# Side-chain changes in a minibinder against an archaeal CheW-like domain-containing protein

The surface covered by the binder, on a CheW-like domain-containing protein from Archaea, was a largely hydrophobic patch of strands and loops bordered by polar and acidic side chains. The 94-residue minibinder met it with helices 1 and 3.

Target sequence: MNIEDVASESFLLIFEVSGRILGARASEVREVNKIESITRIPILKKPFIGFTNLHGDVVTLLDIGVMFFNKECKGSYIITVDHSNEHYGILIERVVDVIRPRADIFIRPEMSTVPEVENYTLAYISYKEKAVVPIISLENVIKAASSEVTQL

Starting binder: SEEGYKELLKEGFRKYGPELLKPVVEEFPEEEREEAEEELKEALEEALKEVEKELEKEEIKNEEDVNKFLIKGLQKILRALVEKAKEIRRRRAQ

Predicted complex (target, then binder):
Amino acid sequence: MNIEDVASESFLLIFEVSGRILGARASEVREVNKIESITRIPILKKPFIGFTNLHGDVVTLLDIGVMFFNKECKGSYIITVDHSNEHYGILIERVVDVIRPRADIFIRPEMSTVPEVENYTLAYISYKEKAVVPIISLENVIKAASSEVTQL
Amino acid sequence: SEEGYKELLKEGFRKYGPELLKPVVEEFPEEEREEAEEELKEALEEALKEVEKELEKEEIKNEEDVNKFLIKGLQKILRALVEKAKEIRRRRAQ
Repeated sequence: MNIEDVASESFLLIFEVSGRILGARASEVREVNKIESITRIPILKKPFIGFTNLHGDVVTLLDIGVMFFNKECKGSYIITVDHSNEHYGILIERVVDVIRPRADIFIRPEMSTVPEVENYTLAYISYKEKAVVPIISLENVIKAASSEVTQL
Repeated sequence: SEEGYKELLKEGFRKYGPELLKPVVEEFPEEEREEAEEELKEALEEALKEVEKELEKEEIKNEEDVNKFLIKGLQKILRALVEKAKEIRRRRAQ
């Protein structure tokens, strides 16, 4: 994927996980929900943490803060993503913003500002002229978490 | 060993399968929870038996296979409980 794929999105979701600011294409997101509880299953392999029942939907929960930053996400919101006929939820602390991409926000930094997610980053944006935010592929994150073969 | 992995999975389902009941029961009004939980426990037992039957047919060769089947099995158990809860609600709405 490249900058044009991200630039063609109607919206980008900007969110915080484990103290880091990341983004994703809104087209990958089914919804964002606050959840009241997690059924934690401690014997699941990282980054899987457990399950929740979201309005009659079974959602499998991931903590990508553990996956990428070795730091548990402490939030109660999830980004819901559909993958292989299952619902996955990526735990986040908060939604920072929902923005419409414009060509002038895309940048090519000399070094990744969040190197832990570099292999999943589709593009980098300048957010409010203050931060360089990686826009990551949620599909590829879930594939890697599931031990599925992904393009490296 | 494969037999060791399968026993670990059965233990996991038996220990954590019942943990999935609580969030499903809590969606019922408080006055309905005791009766709903009793029906959901029956559905849980049937789902556990079904997942264990599937497990006997699987090849579990390594820890990655254990992790994949554990997630798959717990997803199926929770789905069975959610579907039973929907059935209970439909009966009570009539």

None of these binders was made or assayed; all structures and outcomes were computed. Each mutant was built on, and compared with, the best design so far, called the reference.

## P23A

Binder Pro23, in helix 1, only grazed target Thr39. P23A was predicted to leave the binder better able to bind, and the mutant became the reference. Ala23 made equally little contact, but binder Ile71 now met target Phe51, and binder Val82 met target Asn53. Removing a proline may have let helix 1 relax and the neighbouring helix settle.

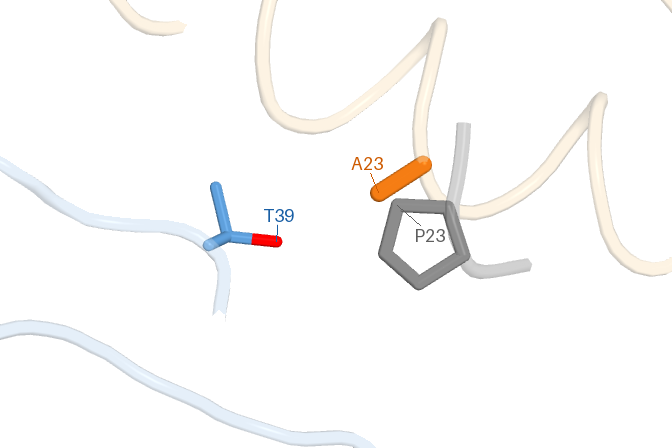
P23A beside target Thr39, with the old side chain in gray, the new one in orange and target residues in blue. In every panel, a dashed line is a polar contact in that particular model; only those that persist from model to model count as bonds in the text.

## V82T

Binder Val82, in helix 3, rested against target Asn53 and Gly56. The computed verdict on V82T was an impaired binder. Thr82 only brushed those residues and target Val58. Threonine resembles valine in shape, so its hydroxyl was probably a poor substitute for a methyl group here.

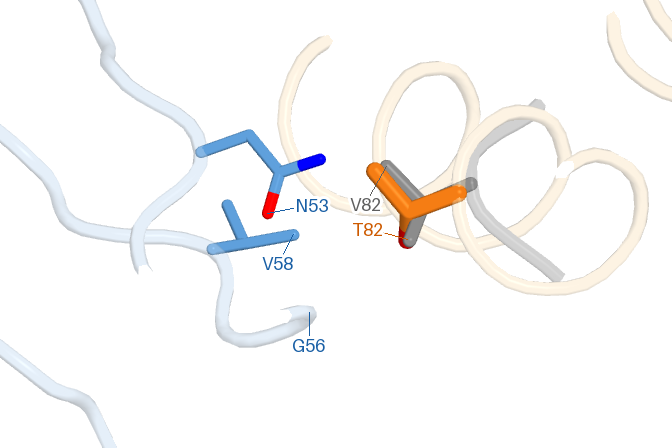
V82T with target Asn53, Gly56 and Val58.

## L70F

Binder Leu70, in helix 3, lay against target loop residues Ile43 and Leu44. The sequence containing L70F was predicted to bind more loosely. Phe70 kept both partners and binder Val82 reached target Val58, but binder Asn67 lost its hydrogen bond to the target Lys45 backbone, and binder Ile71 left target Phe51. The larger ring may have nudged its neighbours out of place.

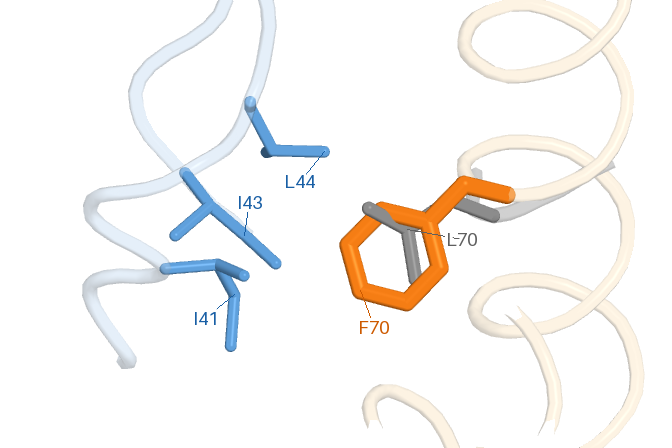
L70F with target Ile41, Ile43 and Leu44.

## Q75S

Binder Gln75, in helix 3, touched target Phe51 and hydrogen-bonded to target Thr60. Q75S was expected to leave binding about as tight, and was not kept. Ser75 retained the Phe51 contact without the hydrogen bond, suggesting that this bond contributed little.

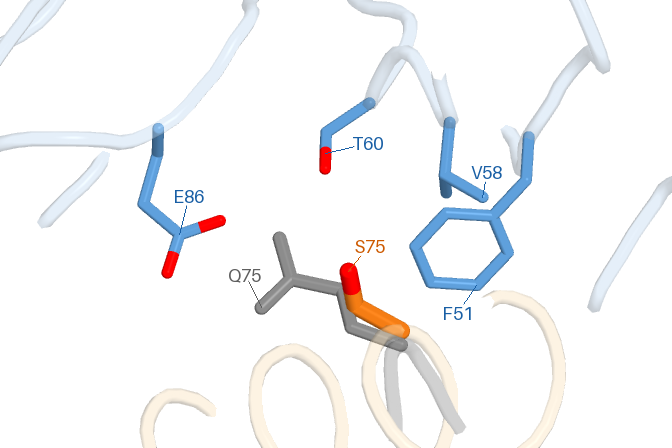
Q75S with target Phe51, Val58, Thr60 and Glu86.

## I71F

Binder Ile71, in helix 3, sat among target Leu44, Phe48 and Phe51. I71F was predicted to leave the binder far less able to bind. Phe71 kept those partners and added target Thr60, Val149 and Thr150. Binder Lys68 also reached the target's C-terminal end, while binder Asn67 lost its hold on target Lys45. The ring may have been too bulky for this hydrophobic cluster, despite the added contacts.

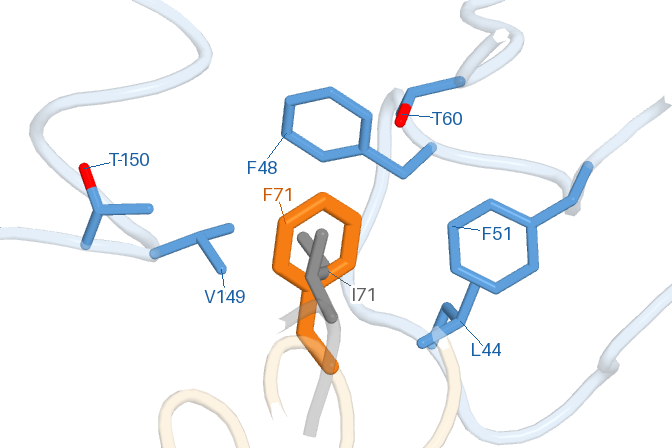
I71F with target Leu44, Phe48, Phe51, Thr60, Val149 and Thr150.

## Y16N

Binder Tyr16, in helix 1, covered target Ile41, Pro42 and Ile43. The modelled verdict on Y16N was a roughly equivalent binder, so the reference stood. Asn16 kept only Ile41, and several contacts elsewhere lapsed, although binder Ala23 closed on target Thr39. The contacts did not explain why these losses cost so little.

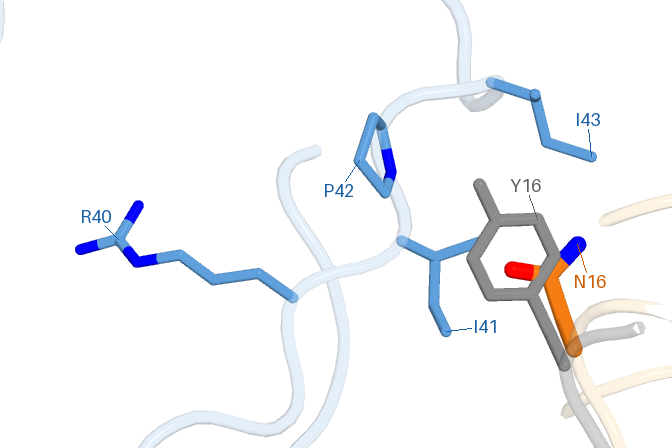
Y16N with target Arg40, Ile41, Pro42 and Ile43.

## L74V

Binder Leu74, in helix 3, bridged target Ile41 and Phe51. The sequence containing L74V was computed to bind far more loosely. Val74 scarcely reached target Ile41 and Leu44, and the binder shifted on the surface, rearranging the contacts of helix 1. Leucine's length was probably needed to seat the binder on this patch.

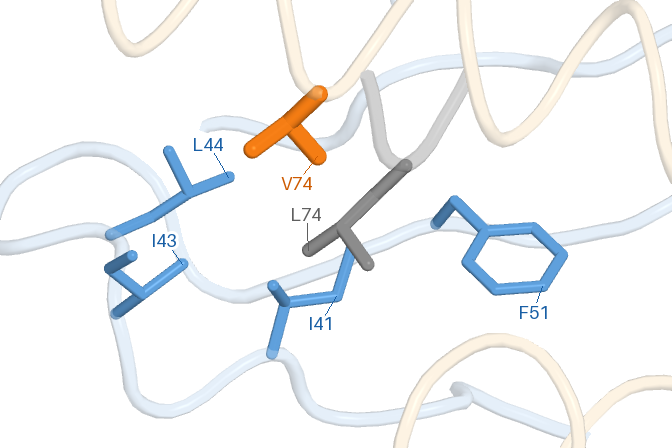
L74V with target Ile41, Ile43, Leu44 and Phe51.

## E64K

Binder Glu64, early in helix 3, leaned on target Ser147. In the prediction, E64K left binding about as tight, and it was not adopted. Lys64 touched target Glu148 instead. Tolerance of a charge reversal suggested that charge mattered little at this edge.

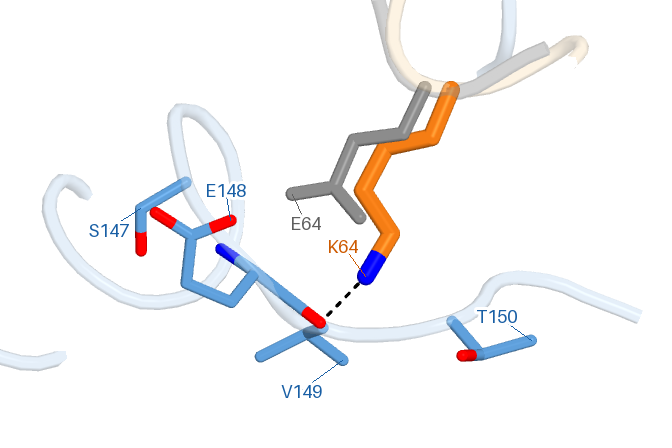
E64K with target Ser147, Glu148, Val149 and Thr150.

## A23M + L74S

Binder Ala23 skimmed target Thr39, while binder Leu74 contacted target Ile41 and Phe51. A23M + L74S was predicted to leave the binder less able to bind. Met23 lay against target Thr39 and Thr52, but Ser74 kept only Phe51, which binder Leu78 no longer touched. Shortening residue 74 was the likelier cause, given L74V, though neither change was tried alone.

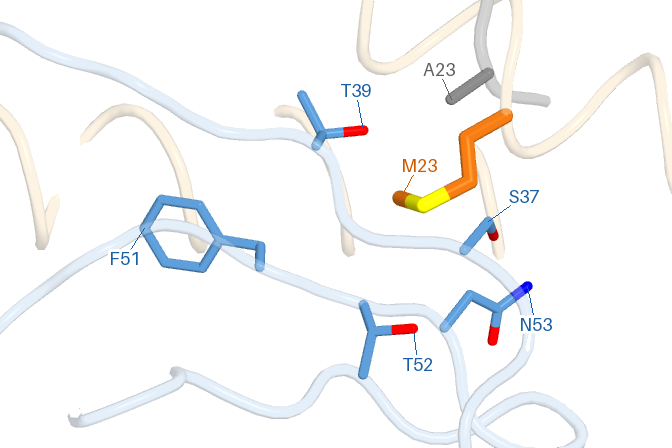
A23M with target Ser37, Thr39, Phe51, Thr52 and Asn53.

## E64N + L78F

Binder Glu64 touched target Ser147, and binder Leu78, in helix 3, sat on target strand residues Phe51 and Val58. The computed verdict on E64N + L78F was an improved binder, and both changes entered the reference. Asn64 met target Glu148, while Phe78 kept leucine's partners and added target Thr52. A flat ring may have covered the strands more fully, but the gain could not be assigned to either change alone.

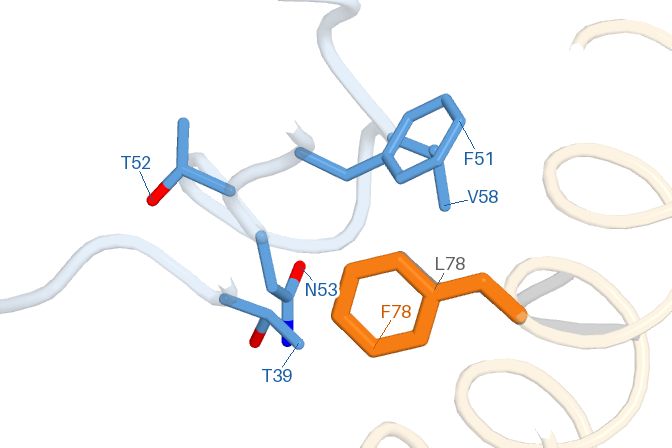
L78F with target Thr39, Phe51, Thr52, Asn53 and Val58.

## K68Q

Binder Lys68, in helix 3, made only glancing contact with target Ser146. The sequence containing K68Q bound with essentially unchanged predicted tightness and was not retained. Gln68 hydrogen-bonded to the Ser146 backbone, which perhaps merely replaced a bond to water.

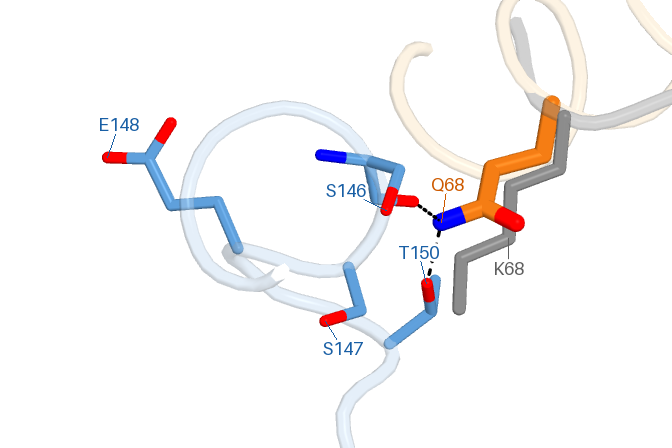
K68Q with target Ser146, Ser147, Glu148 and Thr150.

## Y16F + V82F

Binder Tyr16 lay over target Ile41, Pro42 and Ile43, and binder Val82 fitted against target Asn53, Gly56 and Val58. Y16F + V82F was expected to leave binding far less tight. Phe16 kept tyrosine's partners, whereas Phe82 retained only Asn53. Binder Leu20 and Phe78 also lost target Thr39 and Thr52, respectively. Since position 16 had tolerated asparagine, excess bulk at 82 was the more plausible, though unproven, cause.

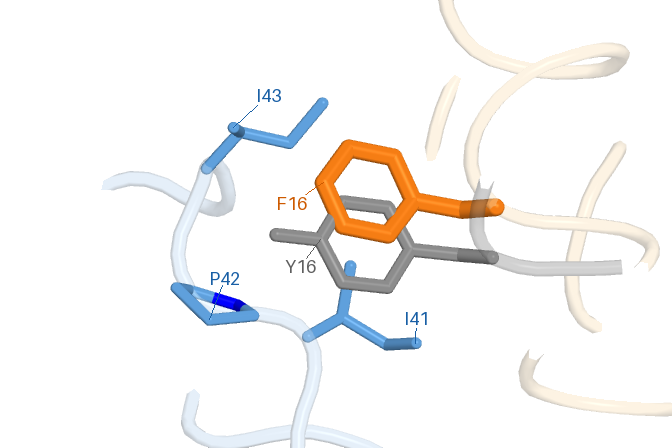
Y16F with target Ile41, Pro42 and Ile43.

## A23S + F78W

Binder Ala23 lay just within reach of target Thr39, and binder Phe78 covered target Phe51, Thr52 and Val58. A23S + F78W was predicted to leave the binder much less able to bind. Ser23 stayed marginal, and Trp78 added target Thr39 and Asn53, but binder Val82 lost Asn53 and binder Lys86 lost target Gly56. Tryptophan may have crowded out the later turns of helix 3, although serine could also have weakened helix 1.

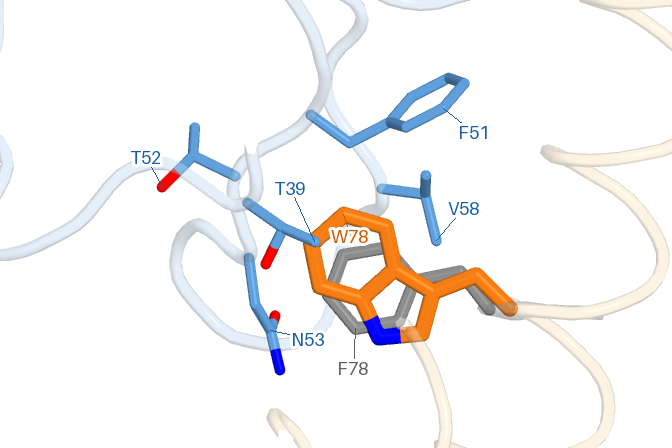
F78W with target Thr39, Phe51, Thr52, Asn53 and Val58.

## K68Y + Q75M

Binder Lys68 brushed target Ser146, while binder Gln75 touched target Phe51 and hydrogen-bonded to Thr60. The modelled verdict on K68Y + Q75M was an impaired binder. Tyr68 met target Val149, Met75 lay against target Phe51 and Glu86 without the hydrogen bond, and binder Lys72 formed a salt bridge with Glu86. Q75S had shed the same hydrogen bond harmlessly, so a nonpolar group beside the carboxylate, or the ring at 68, seemed more likely responsible.

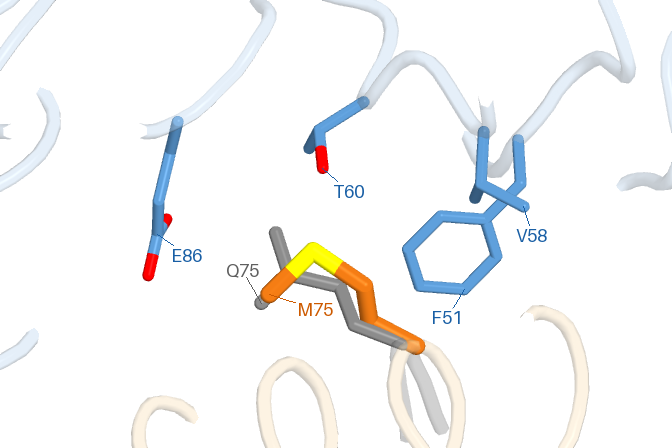
Q75M with target Phe51, Val58, Thr60 and Glu86.

## Q75R

Binder Gln75 still rested on target Phe51 and hydrogen-bonded to target Thr60. Q75R was expected to leave binding tighter, and the mutant became the reference. Arg75 preserved both interactions and added packing and a salt bridge with target Glu86. Elsewhere, binder Asn64 gained a hydrogen bond to target Ser147, and binder Asn67 lost one to the target Lys45 backbone. Arginine probably helped by bringing a positive charge to the acidic border while its long stem still covered Phe51.

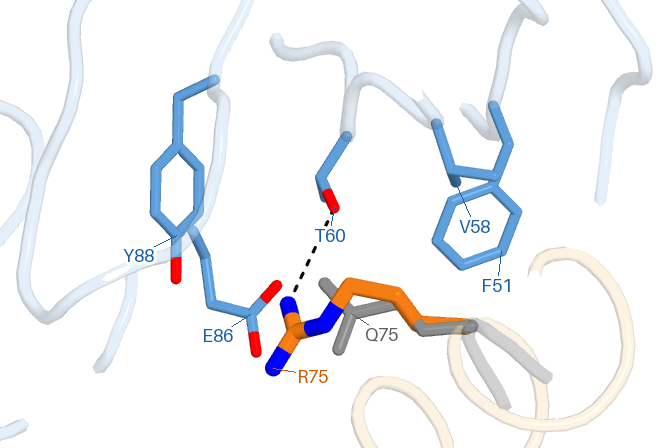
Q75R with target Phe51, Val58, Thr60, Glu86 and Tyr88.

## P23A + E64N + Q75R + L78F

The best design overall carried these four changes. It was predicted to bind far better than the starting binder, and its interface was modelled with confidence.

Final binder: SEEGYKELLKEGFRKYGPELLKAVVEEFPEEEREEAEEELKEALEEALKEVEKELEKEEIKNENDVNKFLIKGLRKIFRALVEKAKEIRRRRAQ

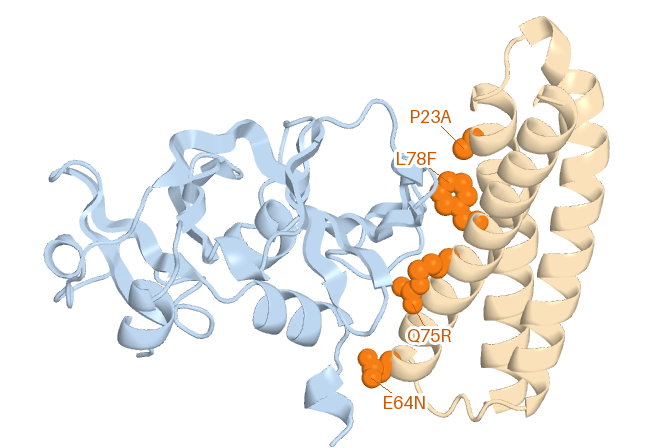
The final complex, with the target in pale blue, the binder in pale orange and the side chains changed from the start as orange spheres.

## What the target wanted from a binder

The predictions favored closely sized hydrophobic side chains along binder helix 3: leucine at 70 on target Ile43 and Leu44, isoleucine at 71 on target Phe48, leucine at 74 across target Ile41 and Phe51, and valine at 82 by target Asn53 and Gly56. They also favored phenylalanine at binder position 78 over the strands, though it was introduced only together with Asn64. Arginine was preferred at 75, joining binder Arg79 in pairing with target Glu86, as was alanine over proline at 23. Binder positions 16, 64 and 68 tolerated the polar single changes tried.

The predictions disfavored shortening binder residue 74, placing phenylalanine at 70 or 71, and making 82 polar. Paired changes also cast doubt on tryptophan at 78 and phenylalanine at 82. Fit appeared to matter more than added contact, since a larger side chain could touch more of the target while displacing its neighbours.